Scientist: The target is a DUF2653 family protein from Bacillales, possibly just one domain of it. Its sequence is: MAIICEDDIINAICLSQAYHNNVALEQVEVELGYDEEQYSAEVFLPGKSIMLDAGDMVGALRMWVKEQMHMDPFASRIQLQFNENDGIYATVES

The starting design is a helical minibinder of 84 residues: QSASRFERQLEELVAGADLDEEEEKILAEIKKMIEAYKAFLRFIAASGSSSAADARIEIFMIFKLQNLLRKLRRRLRKKAKEKQ

Structure prediction before any mutation:
């Protein structure tokens, strides 16, 4: 089992959004959210912002698992988690 | 130009802020990383090539800078909330 920390969830979303919106990686900012029911990510791009749900976040994490962790994203179970000490993180199980 | 974006983000982040000793250390590290990133970009431009290894190094530097900027931003936001 591997762990993706909050900063790397943000970095994963930044990479995915930079790719899909054809913008430079450093132009993307992300704020994660959790309200005890739903995970979300607010993505700030040049001239606009977008709100992602948990499914969108997991999609970005699949790309991260493949590209940065060198794991099979289709053979891995990716789950968003929260605790008060670590904040938002993800588990990756194969 | 990518380095200039980080410099602008840093200036906006710390504008009008009272930085404590820990925040000054983070700020100094960000400034050193920005200069390292500029130096790397100059080496790439001078070499005239852009390999897969160079792309990975640049992404790593961007993530390092983003992580440091987020660390400083979180600390400053926490202090602003405590004053309210």
């Amino acid at each position: 089992m591997a762990i993706i920390c909050e900063d790397d969830i943000i970095n994963a979303i930044c990479l995915s959004q930079a790719y899909h919106n054809n913008v430079a990686l450093e132009q993307v900012e992300v704020e994660l959210g959790y309200d005890e029911e739903q995970y979300s990510a607010e993505v700030f791009l040049p001239g606009k912002s977008i709100m992602l749900d948990a499914g969108d976040m997991v999609g970005a994490l699949r790309m991260w698992v493949k590209e940065q962790m060198h794991m099979d994203p289709f053979a891995s179970r990716i789950q968003l988690q929260f605790n008060e000490n670590d904040g938002i993180y993800a588990t990756v199980e194969s | 130009q990518s380095a200039s974006r980080f410099e602008r983000q840093l200036e906006e982040l710390v504008a009008g802020a009272d930085l404590d000793e820990e925040e000054e250390k983070i700020l100094a590290e960000i400034k050193k990383m920005i200069e390292a990133y500029k130096a790397f970009l100059r080496f790439i431009a001078a070499s005239g090539s852009s390999s897969a290894a160079d792309a990975r190094i640049e992404i790593f530097m961007i993530f390092k800078l983003q992580n440091l900027l987020r660390k400083l931003r979180r600390r400053l936001r926490k202090k602003a909330k405590e004053k309210q």

What is the site like?

Colleague: It is largely acidic, with some hydrophobic surface. Target helices supply Glu6, Asp7, Ile10, Asn11, Cys14, Leu15, Leu25, Glu26, Gln27 and Trp64, a loop supplies Val28, and Glu29 and Glu31 lie on a strand. The binder faces it with helices 1 and 3. All the structures and binding outcomes here are computed, and none is measured.

Scientist: Each trial is compared with the working design, the best so far. What does R74K do, in binder helix 3?

Colleague: Predicted binding is weaker. Arg74 forms salt bridges with the target's Glu6 and Asp7, and the lysine variant cannot be placed reliably. Since lysine keeps the charge, arginine's reach and broad guanidinium group may matter too.

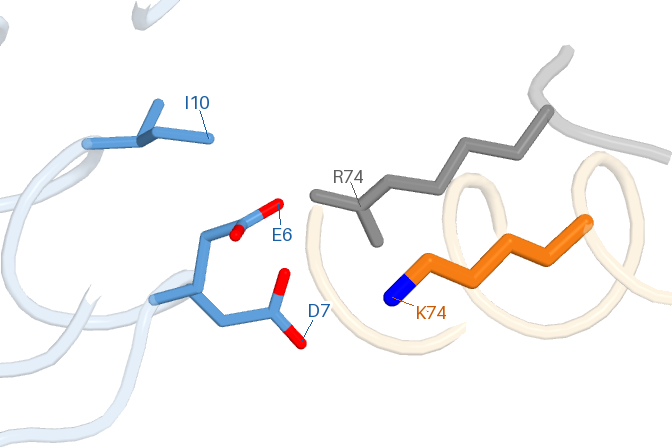
R74K beside target Glu6, Asp7 and Ile10, with the old side chain gray, the new one orange and target residues blue. In every panel, a dashed line is a polar contact in that particular model; the text follows the consensus of the predictions, so the two can differ.

Scientist: And R74I?

Colleague: It ranks worse, and its position on the target is uncertain. Isoleucine is short and nonpolar, so it presumably has nothing to offer the carboxylates that Arg74 pairs with.

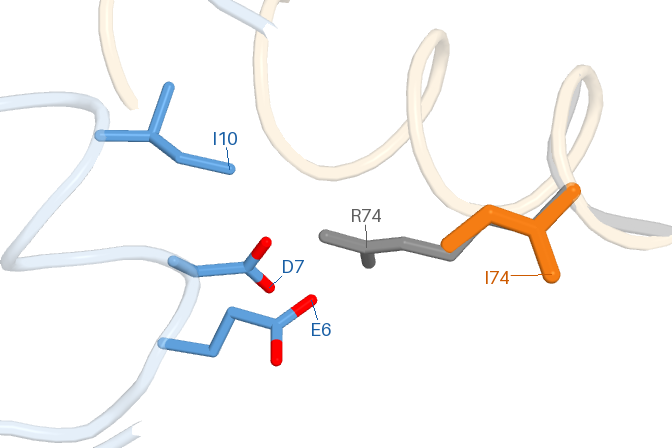
R74I laid onto the earlier design's pose, near target Glu6, Asp7 and Ile10.

Scientist: What about R74E?

Colleague: The predicted effect is negative, again with no dependable arrangement. Glutamate would bring a negative charge toward the target's Glu6 and Asp7, so repulsion is plausible. Arg74 stays.

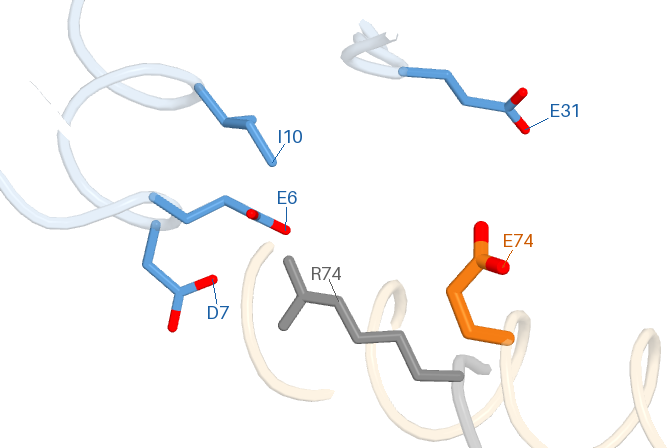
R74E with target Glu6, Asp7, Ile10 and Glu31.

Scientist: How does Q9K fare, in helix 1?

Colleague: It is predicted to bind far more tightly. Gln9 only grazes the target's Glu26 and Glu29, whereas Lys9 forms a salt bridge with Glu29 and a hydrogen bond to the backbone of Glu26. A flexible, positive side chain seems well suited to this acidic spot, and Q9K enters the working design.

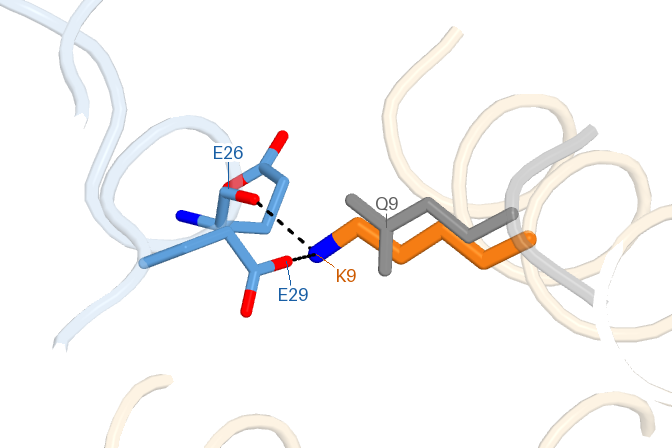
Q9K beside target Glu26 and Glu29.

Scientist: What happens with R5V, in the same helix?

Colleague: Predicted binding is stronger, so Val5 is carried forward. Arg5 rests against the target's Glu26 and Gln27 without forming a salt bridge, and valine keeps only the Glu26 contact. The contacts do not explain the gain, but evidently an acidic neighbour does not always call for a positive charge.

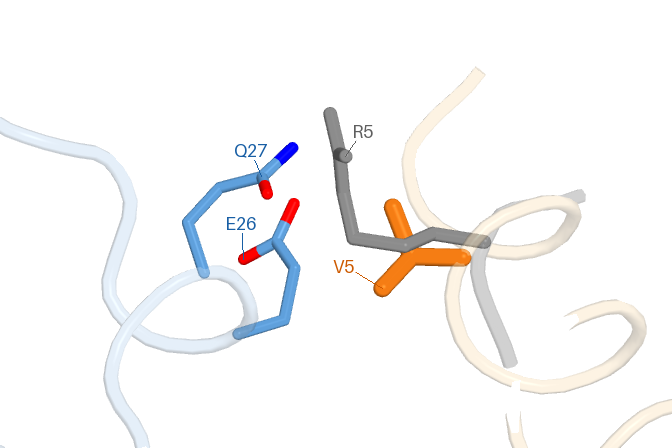
R5V with target Glu26 and Gln27.

Scientist: And K9F?

Colleague: That ranks far worse. Phenylalanine lies against the target's Glu29, but lysine's salt bridge and its hydrogen bond to the Glu26 backbone are gone. Mere contact appears to be a poor substitute, so Lys9 remains.

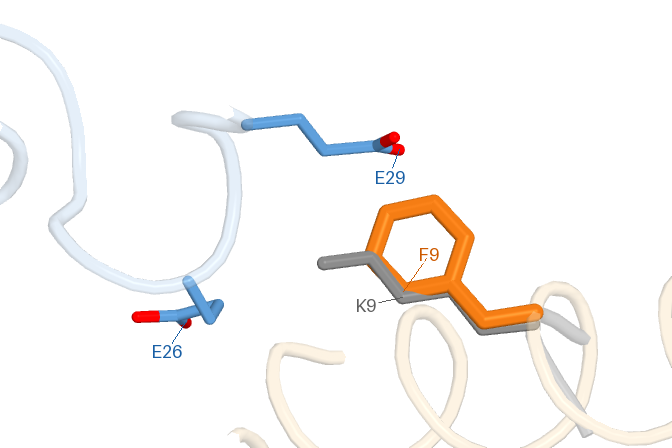
K9F beside target Glu26 and Glu29.

Scientist: What does I57A do, in helix 3?

Colleague: Predicted binding is about the same. Neither isoleucine nor alanine stays in contact with the target, which probably explains it. The working design keeps Ile57.

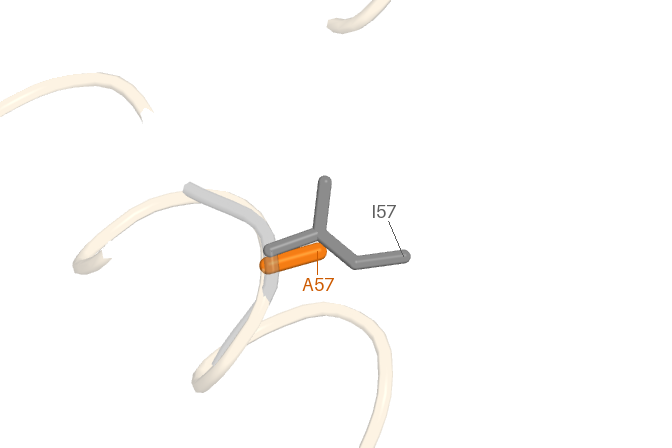
I57A, with no target residue close enough to draw.

Scientist: Suppose R70Q and R73Y are made together, also in helix 3?

Colleague: The variant is predicted to bind much more weakly, and its placement is unreliable. In the working design, Arg70 forms a salt bridge with the target's Asp7, lies against Ile10 and hydrogen-bonds to Asn11, while Arg73 only brushes Glu29. Losing Arg70 looks the likelier cause, but this trial cannot separate the changes. Neither is kept.

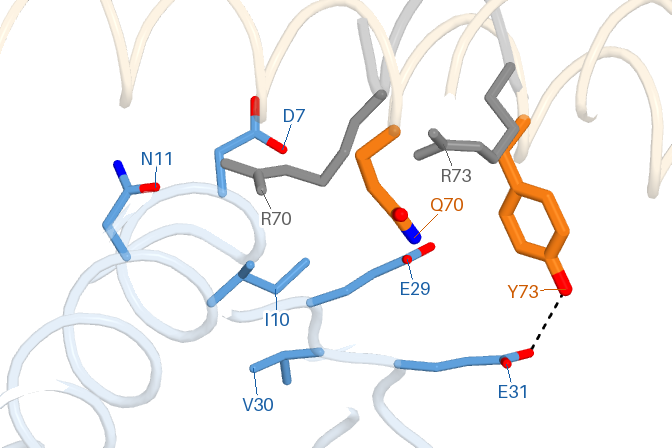
R70Q and R73Y with target Asp7, Ile10, Asn11, Glu29, Val30 and Glu31.

Scientist: How about F43A, in helix 2?

Colleague: It ranks about level and is not adopted. The position has no lasting contact with the target either way, so removing the ring seems to leave the interface undisturbed.

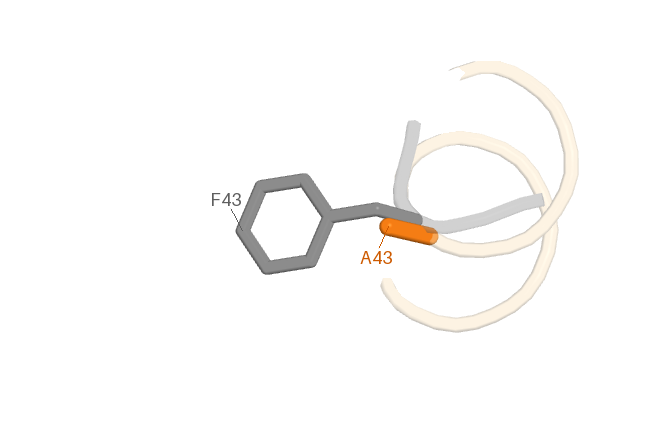
F43A, with no target residue near enough to show.

Scientist: And K9F combined with R70V?

Colleague: The predicted effect is strongly negative, with no trustworthy binding arrangement. Nonpolar side chains replace the charges that pair with the target's Glu29 and Asp7. K9F already carries a large penalty alone, so the share due to R70V is unclear. Both are dropped.

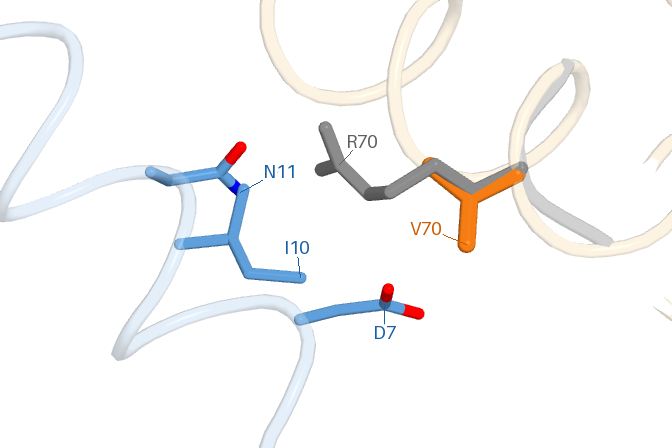
R70V laid onto the earlier design's pose, near target Asp7, Ile10 and Asn11.

Scientist: What does K9L give?

Colleague: Much weaker predicted binding. Leucine just skims the target's Glu29 and can form neither the salt bridge nor the backbone hydrogen bond. Glutamine, phenylalanine and leucine all fall far short of lysine, which points to its charged tip as the useful feature. Lys9 stays.

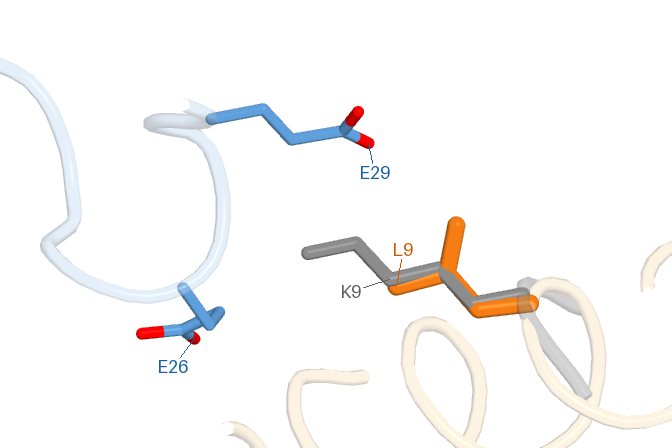
K9L beside target Glu26 and Glu29.

Scientist: What about Q66Y, in helix 3?

Colleague: It ranks worse and is set aside. Gln66 has only marginal contact with the target's Glu26 and Val28. Tyrosine sits against Glu26 and hydrogen-bonds to the backbone of Leu25, Glu26 and Val28. Elsewhere, though, binder Ile62 loses its contact with Glu26, and Arg74 loses its salt bridge to Glu6. Fitting the bulky ring may shift the helix at a cost that outweighs the local gains.

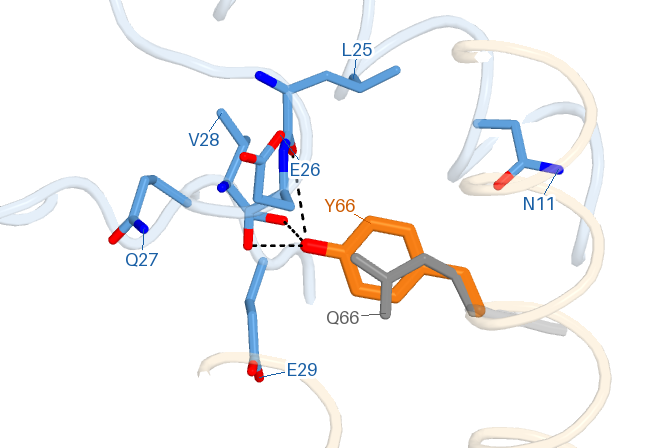
Q66Y with target Asn11, Leu25, Glu26, Gln27, Val28 and Glu29.

Scientist: How do V5N and R70L do as a pair?

Colleague: Predicted binding is far weaker, and the complex is too uncertain to read new contacts from. The changes replace Val5, which touches the target's Glu26, and Arg70, whose polar bonds to Asp7 and Asn11 leucine cannot make. Neither is kept. Every variant lacking Arg70 has done badly, though always with another change present.

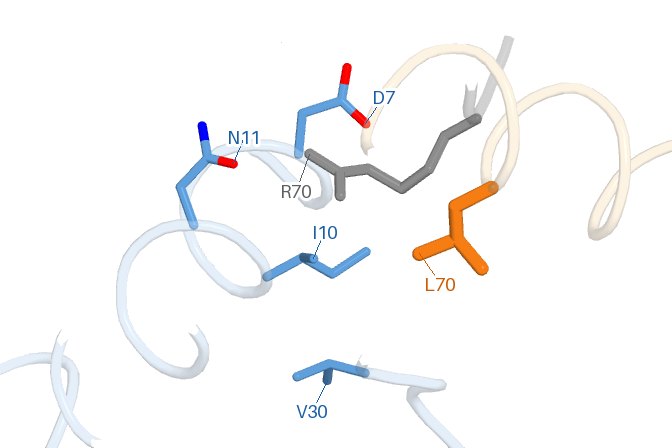
R70L with target Asp7, Ile10, Asn11 and Val30.

Scientist: And S2A, in helix 1, with Q66K?

Colleague: This variant is predicted to bind more tightly and becomes the working design. Ala2 trades serine's hydrogen bond to the target's Glu26 for simple packing. Lys66 goes well beyond glutamine's light touch: it lies along Cys14 and Leu25, hydrogen-bonds to the backbone of Leu25 and Val28, and forms a salt bridge with Glu29. Binder Lys9 gives up its hydrogen bond to the Glu26 backbone.

Lysine's slim chain and charged end may fit this mixed surface better than tyrosine's ring, but neither change is tested alone, so the gain belongs to the pair.

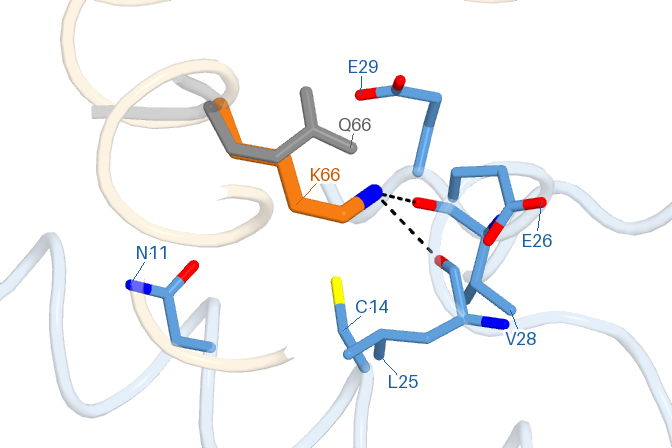
Q66K with target Asn11, Cys14, Leu25, Glu26, Val28 and Glu29.

Scientist: What comes of A36T in helix 2 with K71H in helix 3?

Colleague: The predicted effect is roughly neutral, and they are not carried forward. Neither position engages the target consistently, before or after, which fits that result.

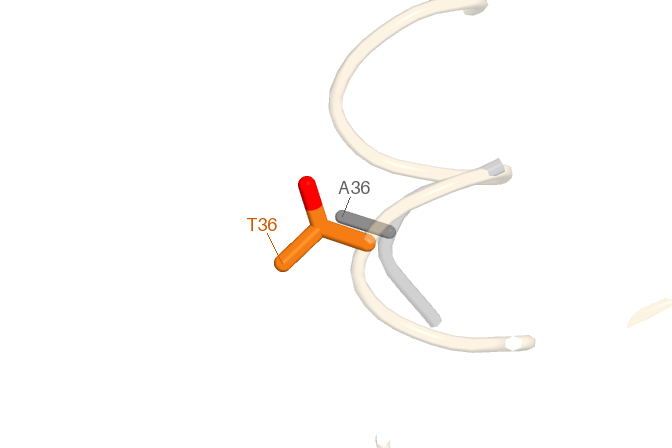
A36T, with no target residue within drawing range.

Scientist: And I59T with F63L, both in helix 3?

Colleague: They rank about the same as the working design, which stands. Ile59 rests on the target's Leu25, while threonine only lightly meets Leu15 and Leu25. Phe63 covers Asn11, Leu15, Leu25 and Trp64, of which leucine keeps Asn11 and Leu25. This patch seems to tolerate lighter packing.

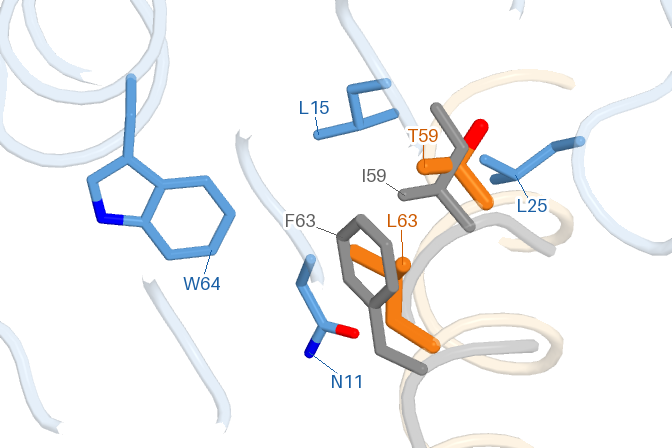
F63L and I59T with target Asn11, Leu15, Leu25 and Trp64.

Scientist: What about F63L alone?

Colleague: Predicted binding is essentially unchanged, and Phe63 stays. Leucine again keeps the target's Asn11 and Leu25 while losing Leu15 and Trp64, so the ring's extra reach appears to add little. Comparison with the previous trial suggests that I59T also matters little, at least alongside Leu63.

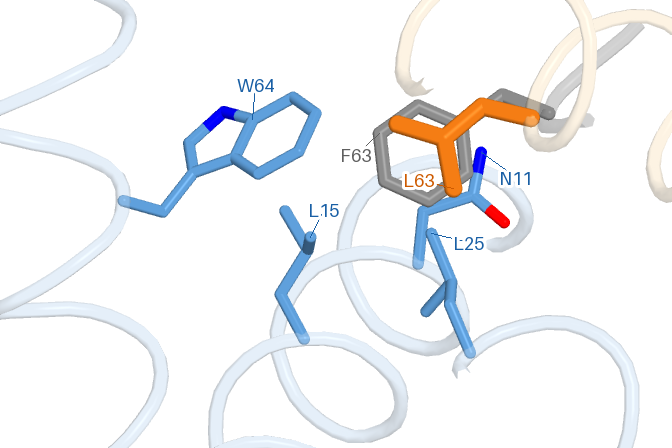
F63L with target Asn11, Leu15, Leu25 and Trp64.

Scientist: Which design is best overall?

Colleague: The one carrying S2A, R5V, Q9K and Q66K. It ranks far better than the start, and its interface is predicted with confidence. Its sequence is: QAASVFERKLEELVAGADLDEEEEKILAEIKKMIEAYKAFLRFIAASGSSSAADARIEIFMIFKLKNLLRKLRRRLRKKAKEKQ

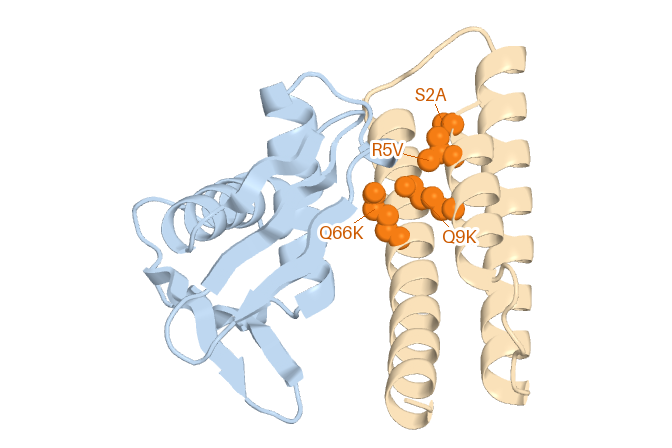
The final complex, with the target pale blue, the binder pale orange and side chains that differ from the start as orange spheres.

Scientist: So what does this target want from a binder?

Colleague: The predictions favor positive side chains placed where they can pair with its carboxylates. Lysine at binder position 9, facing the target's Glu29, gives the clearest gain, and arginine at 74, facing Glu6 and Asp7, outranks every replacement tried. Arg70 against Asp7, Ile10 and Asn11, and Lys66 against Glu29 and the nearby backbone, also look valuable, though that evidence comes from paired changes. Binder Asn67 hydrogen-bonds to Asn11 and Arg77 pairs with Glu31, but neither is tested.

Around those charges, binder Ala2, Val5 and Phe6 rest on the target's Glu26, with valine preferred to arginine at position 5. Ile59, Ile62 and Phe63 cover Leu25, and leucine does about as well as phenylalanine at 63. The changes tried away from the interface make little difference.

The predictions argue against nonpolar residues at position 9, replacing Arg74 even with lysine, and probably giving up Arg70. They also disfavor tyrosine at 66, whose new bonds come with losses elsewhere in the interface.